User: A valine on one of the target's helices sits amid the nanobody's contacts. The target is a putative PIN-family toxin component from a Lysobacter species.

Target sequence: MAHQRGEPARGHAVTPPRLVLDTQVWLDLLVFDDPRVDALRTALQEGAAVALMDPRMHAELVRVLGYPALSLDAARAAAVARDASLLSQRVDLPDPVPAGLPRCRDPDDQMFVELAIIARVDALLSRDRALLRMARRLRREGIDVLEPADWRAAAAPQISKR

Starting nanobody: QVQLQESGGGSVQAGGSLRLSCVASGSVSAILLSDWYRQAPGKQRELVAGIDLADWTNYGDFVKGRFTISRDNAKNTVYLQMDSLKPEDTAVYYCAADIITRGDTNRKYWGHGTQVTVSS

This is the structural model for those sequences.
């Protein structure tokens, strides 16, 4: 952080980690206020991490916010949806999505895998066993699959070359 | 019960414009998602546009900026403004919505469709 800006010629690859969060993680952050994800919440709020979201994921979150078990009225559901939009960066994937991507056993979770790979994110956060079991396959793509409680903000950014 | 009613379809020359409306009536507590789909003869139904309660919008790739979805919450109405229409846009257009009713049930509802015909 105290790294001074000296000269333009020196390469410096400082980017916040880019994340995909499944729907349950969004609920943990915004509906349940789960303290086990406080580090993630703080990082997103401060821009120390960037969550990516596409329209399919946003639509699923909105549908889930309407489920009776959550007991949210319309105003609260809209506020949560807006907060998720404000904490995320929209990505629009090709339609159709490229063939040959790794397949999740749960087809409802495939959209998270697709975004993570195509947008080349650093991590996919989930508590779902179907996504967690893909960790080895996604690591070959450079993507960590973690439970949200295990995610940690990186230390001070390091200079790296592509 | 909840009903969706489309209006605004009709015939127009290529390059013209139409505005579709979809009104939700009945025991509506909240509209979570509103979508327009279309189906041409011999083709599969396809998403044209969607809008949610946080005003996120989504468009089919074929739209290419020609159509705009919007909503008026006070009227429980969703609109599709269609500009620069092409003969390929000829189809039956359907409104769909995910709605919470007064009984706190989240269900998907469909309208009966409205015909759009674009002649060259």
């Amino acid at each position: 952080m105290a790294h001074q800006r000296g000269e333009p010629a020196r390469g410096h690859a400082v980017t916040p980690p880019r994340l995909v969060l499944d729907t349950q993680v969004w609920l943990d952050l915004l509906v349940f206020d789960d303290p086990r994800v406080d580090a993630l919440r703080t990082a997103l709020q401060e821009g120390a991490a960037v969550a990516l979201m596409d329209p399919r994921m946003h639509a699923e979150l909105v549908r889930v916010l309407g489920y009776p078990a959550l007991s949210l009225d319309a105003a609260r559901a809209a506020a949560v949806a807006r907060d998720a939009s404000l904490l995320s960066q929209r990505v629009d994937l090709p339609d159709p999505v490229p063939a040959g991507l790794p397949r999740c056993r749960d087809p409802d979770d495939q959209m998270f895998v697709e975004l993570a790979i195509i947008a080349r994110v650093d991590a996919l956060l989930s508590r779902d066993r179907a996504l967690l079991r893909m960790a080895r396959r996604l690591r070959r793509e450079g993507i960590d699959v973690l439970e949200p409680a295990d995610w940690r903000a990186a230390a001070a950014p390091q200079i790296s070359k592509r | 019960q909840v009903q969706l009613q489309e209006s605004g379809g009709g015939s127009v020359q290529a390059g013209g414009s139409l505005r579709l409306s979809c009104v939700a009536s009945g025991s509506v507590s909240a509209i979570l998602l509103s979508d327009w789909y279309r189906q041409a003869p011999g083709k599969q139904r396809e998403l044209v546009a969607g809008i949610d309660l946080a005003d996120w919008t989504n468009y089919g790739d074929f739209v290419k900026g020609r159509f705009t979805i919007s909503r008026d919450n006070a009227k429980n109405t969703v609109y599709l403004q269609m500009d620069s229409l092409k003969p390929e846009d000829t189809a039956v257009y359907y409104c769909a919505a995910d709605i919470i009713t007064r009984g706190d049930t989240n269900r998907k509802y469909w309208g009966h469709g409205t015909q759009v015909t674009v002649s060259s």

How do they meet?

Model: That valine, target V62, touches binder L33, D52 and L53. Binder W56 lies against target P55 and H58, while binder D98 forms a salt bridge with target R63. Numbering is sequential along each chain, not an antibody scheme. All structures and binding outcomes here are computed, not measured.

User: Would L33I/L53I be a step backward for this binder?

Model: No, a predicted step forward, and it becomes the current lead. In CDR1, I33 keeps leucine's contacts with target A59, V62 and R63. In CDR2, I53 stays against target A78 but leaves V62. Isoleucine's earlier branching may suit these helices, though neither substitution can be credited alone.

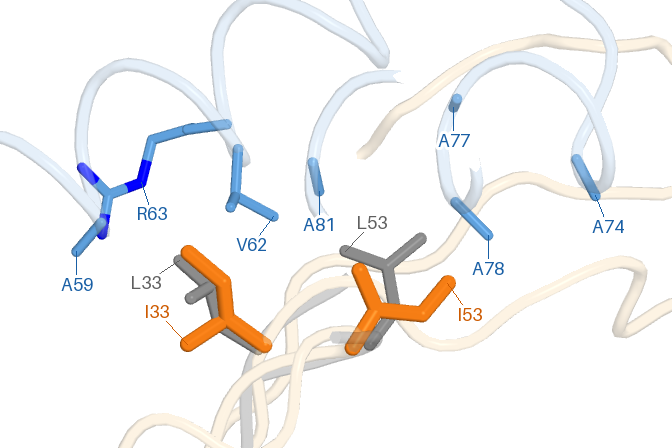
L33I/L53I near target A59, V62, R63 and A78, with old side chains gray, new ones orange and target residues blue. Dashes in these pictures mark polar contacts in a single prediction; the description keeps to bonds found in a majority of the models.

User: What's the verdict on S29R/T57Q?

Model: Neutral: predicted binding is about unchanged, so the lead stays. In CDR1, S29 grazes target A74, and R29 merely grazes target L72. In CDR2, Q57 keeps threonine's hydrogen bond to target R90, which uses the binder's backbone.

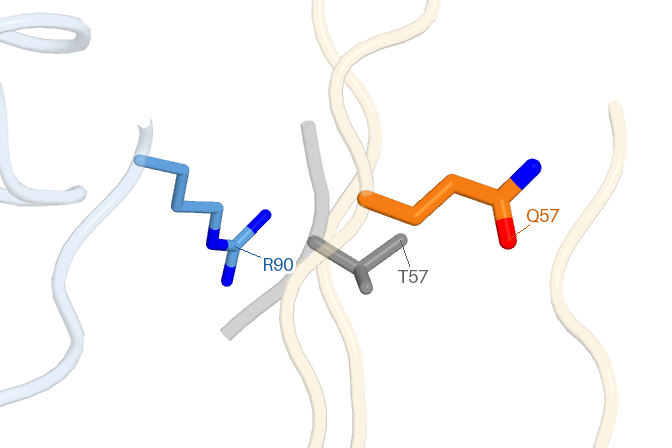
T57Q beside target R90.

User: Briefly: T57A and binding?

Model: Impairs it, in the prediction. The backbone bond to target R90 survives, but binder I33 loses target A59, binder N58 loses target P55, and binder N106 loses its hydrogen bond to the target R63 backbone. Threonine or glutamine may support the binder's local shape better than little alanine.

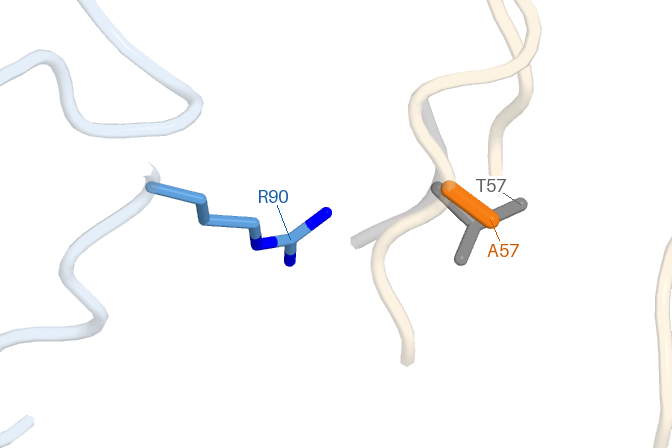
T57A beside target R90.

User: Is the L32R variant a poorer binder than the current lead?

Model: Yes, predicted to be far poorer. L32, in CDR1, rests on target V62, whereas the arginine variant has no reliable placement. A long, charged side chain probably fits badly against that nonpolar surface, close to the positive target R63.

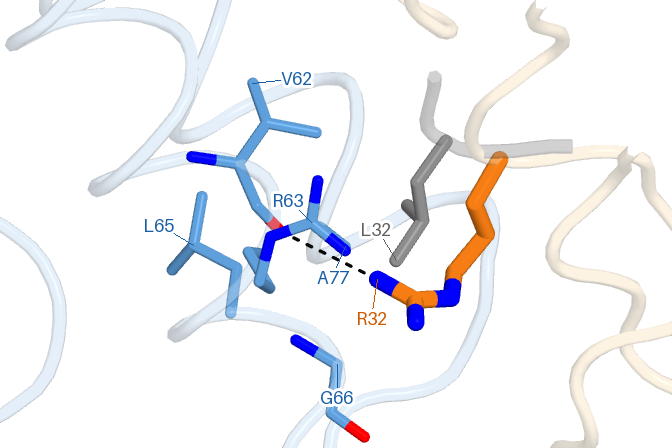
L32R with target V62, R63, G66 and A77.

User: Would I33R be a step backward?

Model: Yes, modelled binding worsens. Isoleucine lies against target A59, V62 and R63, while arginine only brushes A59 and V62. Among other shifts, binder D52 slips off V62 and binder I100 trades target G66 for A74. Losing compact nonpolar packing is the likely cost.

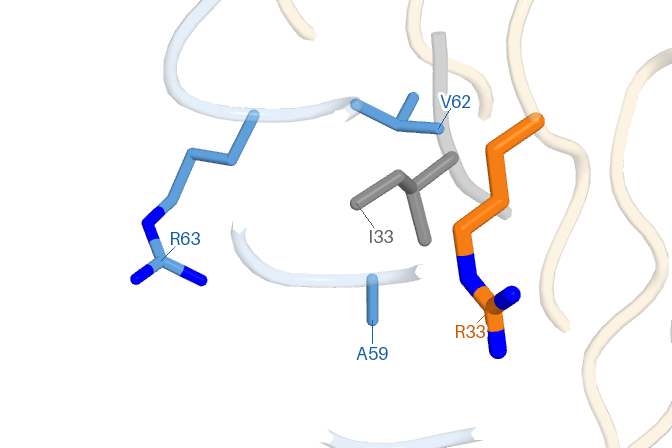
I33R with target A59, V62 and R63.

User: What's the verdict on L32G?

Model: Very unfavourable, with much weaker predicted binding and no trustworthy pose. Glycine removes the side chain that covers target V62 and adds flexibility, so avoiding charge is apparently not enough here.

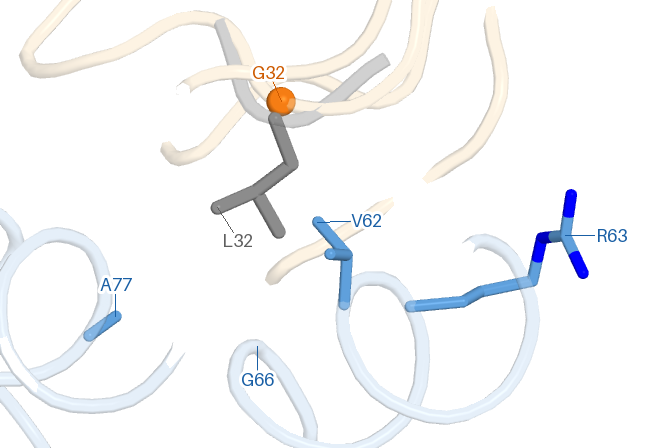
L32G, laid onto the earlier design's pose, with target V62, R63, G66 and A77.

User: Briefly: A30Y and binding?

Model: Improves it, by prediction, and this becomes the lead. In CDR1, alanine touches only target A74. Tyrosine keeps that contact, extends to target D73 and hydrogen-bonds to the target L72 backbone, while binder I53 gains target A77. The ring plausibly covers surface that alanine cannot reach.

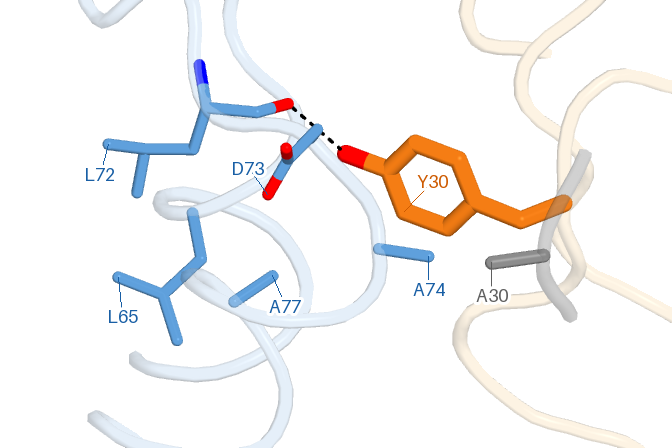
A30Y with target L72, D73, A74 and A77.

User: Is the L32F variant a poorer binder than this lead?

Model: Yes, computed to be much poorer. Leucine now touches target V62 and G66, but with phenylalanine the binder cannot be placed confidently. Both side chains are hydrophobic, which suggests that shape matters too.

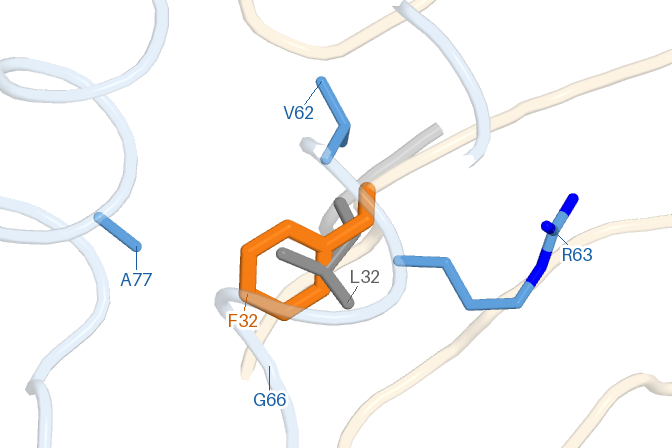
L32F with target V62, R63, G66 and A77.

User: Would going back with I33L be a step backward?

Model: No, more like standing still in predicted binding, so I33 stays. Isoleucine in this lead touches target V62 and R63, and leucine adds A59. Their equivalence hints that L53I matters more in the first round, although the background now differs.

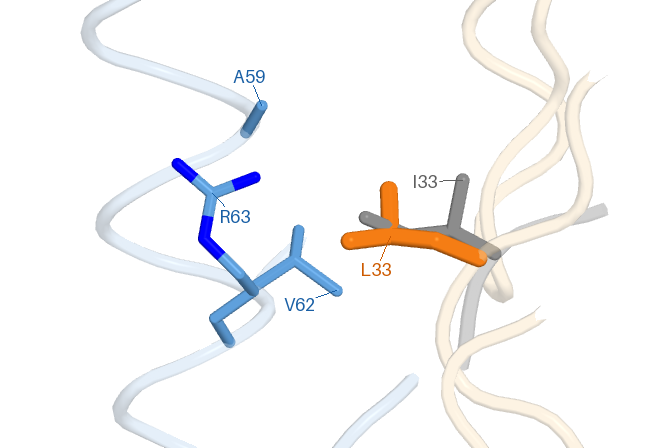
I33L with target A59, V62 and R63.

User: What's the verdict on L32F/I100V?

Model: Strongly unfavourable for predicted binding. F32 keeps leucine's contacts with target V62 and G66 and adds A77, but binder I33 loses target R63 and binder I53 loses A77. In CDR3, I100 touches G66, whereas V100 has no consistent contact. L32F is similarly damaging alone, so the pair says little about valine.

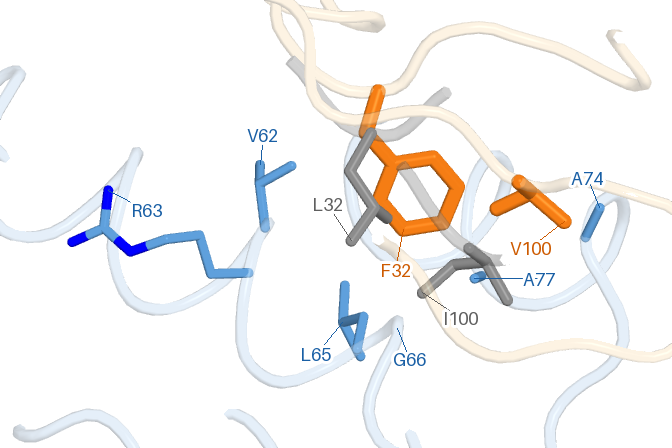
L32F/I100V with target V62, G66 and A77.

User: Briefly: L32H and binding?

Model: Impairs it severely, as modelled. Histidine stays on target V62, hydrogen-bonds to its backbone and touches R63, but gives up leucine's contact with G66. Binder I33 also loses R63, and binder A54 loses target R82. The new bond seemingly cannot compensate for a polar ring's poorer fit.

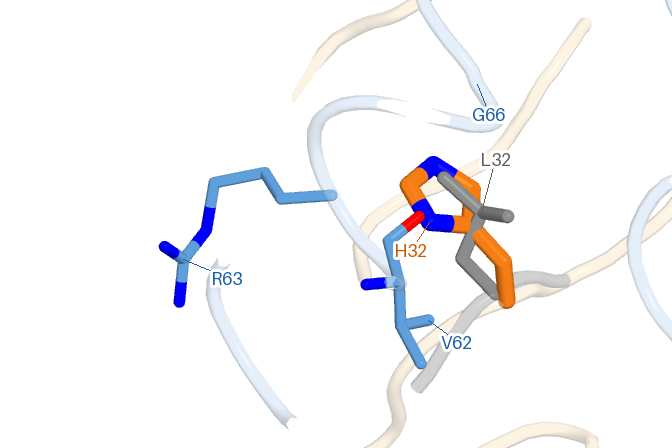
L32H with target V62, R63 and G66.

User: Is I100V alone a poorer binder than the current lead?

Model: No, it is predicted to be a better binder, and it takes over as lead. Valine, one carbon smaller, touches target G66 just as isoleucine does, and binder I33 loses target R63. These contacts don't explain the gain.

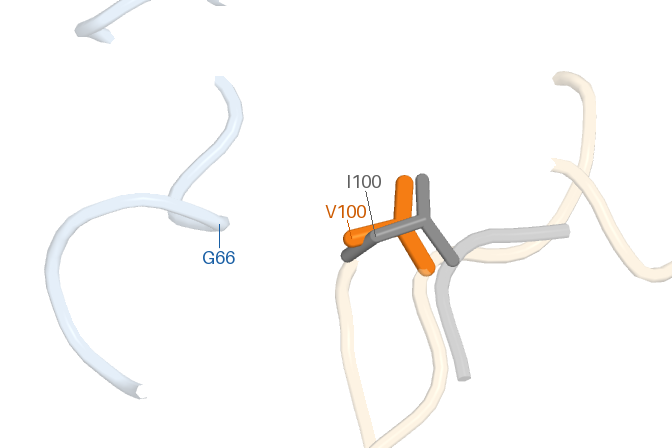
I100V beside target G66.

User: Would Y30W/N106V be a step backward?

Model: No, predicted binding holds about level, and the lead stays. W30 lacks tyrosine's bond to target L72 but keeps D73, A74 and A77 and adds G66. In CDR3, V106 lacks asparagine's bond to the target R63 backbone but still touches G66 and Y67. Binder L32 gains R63. Packing may replace the hydrogen bonds, or the substitutions may offset each other.

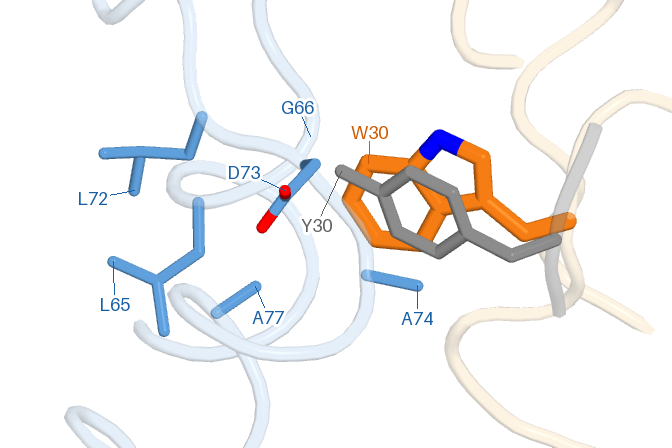
Y30W with target G66, L72, D73, A74 and A77.

User: What's the verdict on Y30F/L32D?

Model: Unfavourable, with far weaker predicted binding and no dependable pose. Phenylalanine lacks the hydroxyl of Y30, which bonds to target L72, and aspartate puts a charge where leucine meets target V62 and G66. Earlier rounds make L32D the likelier cause, but it isn't isolated.

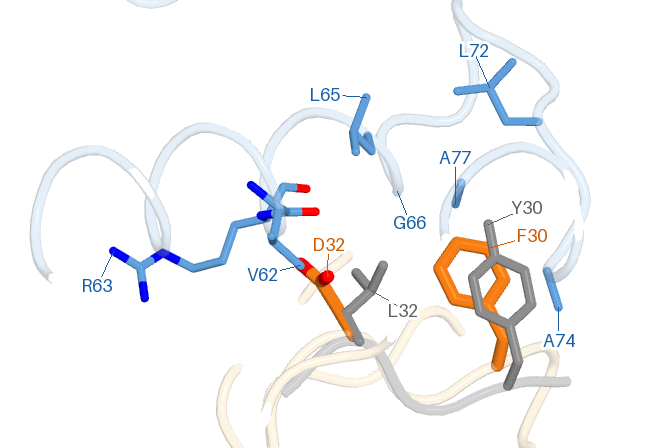
Y30F/L32D, laid onto the earlier design's pose, with target V62, G66, L72 and A74.

User: Briefly: I33Y and binding?

Model: It is expected to impair it. Isoleucine sits on target A59 and V62, while tyrosine only skims V62. Binder W56 trades target P55 for M53 and S85, and binder D98 loses target R63. Like arginine, tyrosine may be too large and polar here.

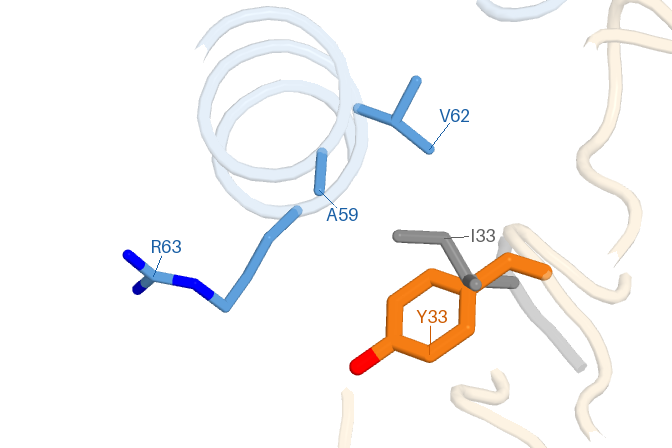
I33Y with target A59, V62 and R63.

User: Is the N58K variant a poorer binder than the current lead?

Model: No, an equivalent one in the prediction, so the lead stays. In CDR2, asparagine rests on target P55, whereas lysine only brushes target A59 and R90. The asparagine's contact appears dispensable.

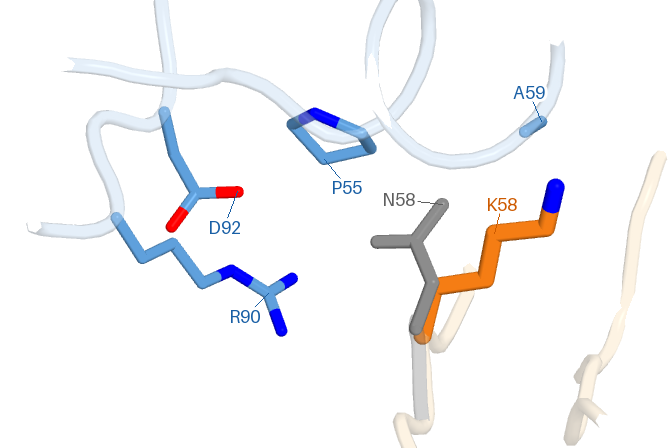
N58K with target P55, A59, R90 and D92.

User: Which design is best overall, and what does this target want?

Model: The best carries A30Y/L33I/L53I/I100V. It is predicted to bind far better than the start, with a confidently modelled interface.

Final sequence: QVQLQESGGGSVQAGGSLRLSCVASGSVSYILISDWYRQAPGKQRELVAGIDIADWTNYGDFVKGRFTISRDNAKNTVYLQMDSLKPEDTAVYYCAADIVTRGDTNRKYWGHGTQVTVSS

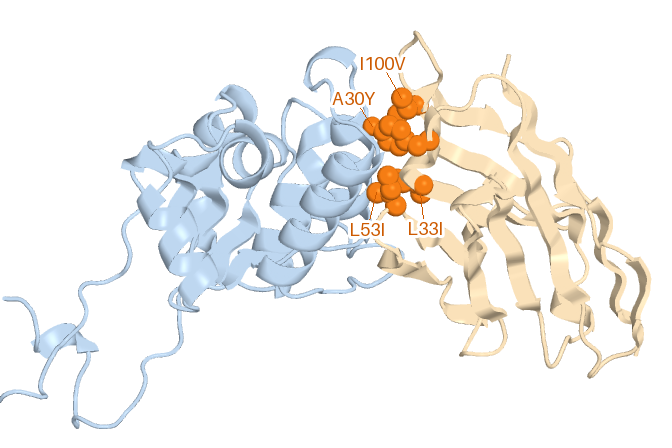
The final complex, target pale blue and binder pale orange, with side chains that differ from the start as orange spheres.

The predictions favor compact aliphatic side chains against the helical face around target V62 and G66. Binder position 32 is the strictest: it wants leucine, and every variant with arginine, glycine, phenylalanine, histidine or aspartate there fares far worse. Binder position 33 takes isoleucine or leucine, valine is preferred at 100, and isoleucine at 53 lies on the target's alanines A74, A77 and A78.

Toward target L72 through A77, the predictions favor a large aromatic at binder position 30, tyrosine or possibly tryptophan. Binder D52 and W56 engage target H58, but their importance is untested. Binder positions 29, 58 and 106 seem more permissive. Avoid alanine at binder position 57, arginine or tyrosine at 33, and above all replacing the leucine at 32.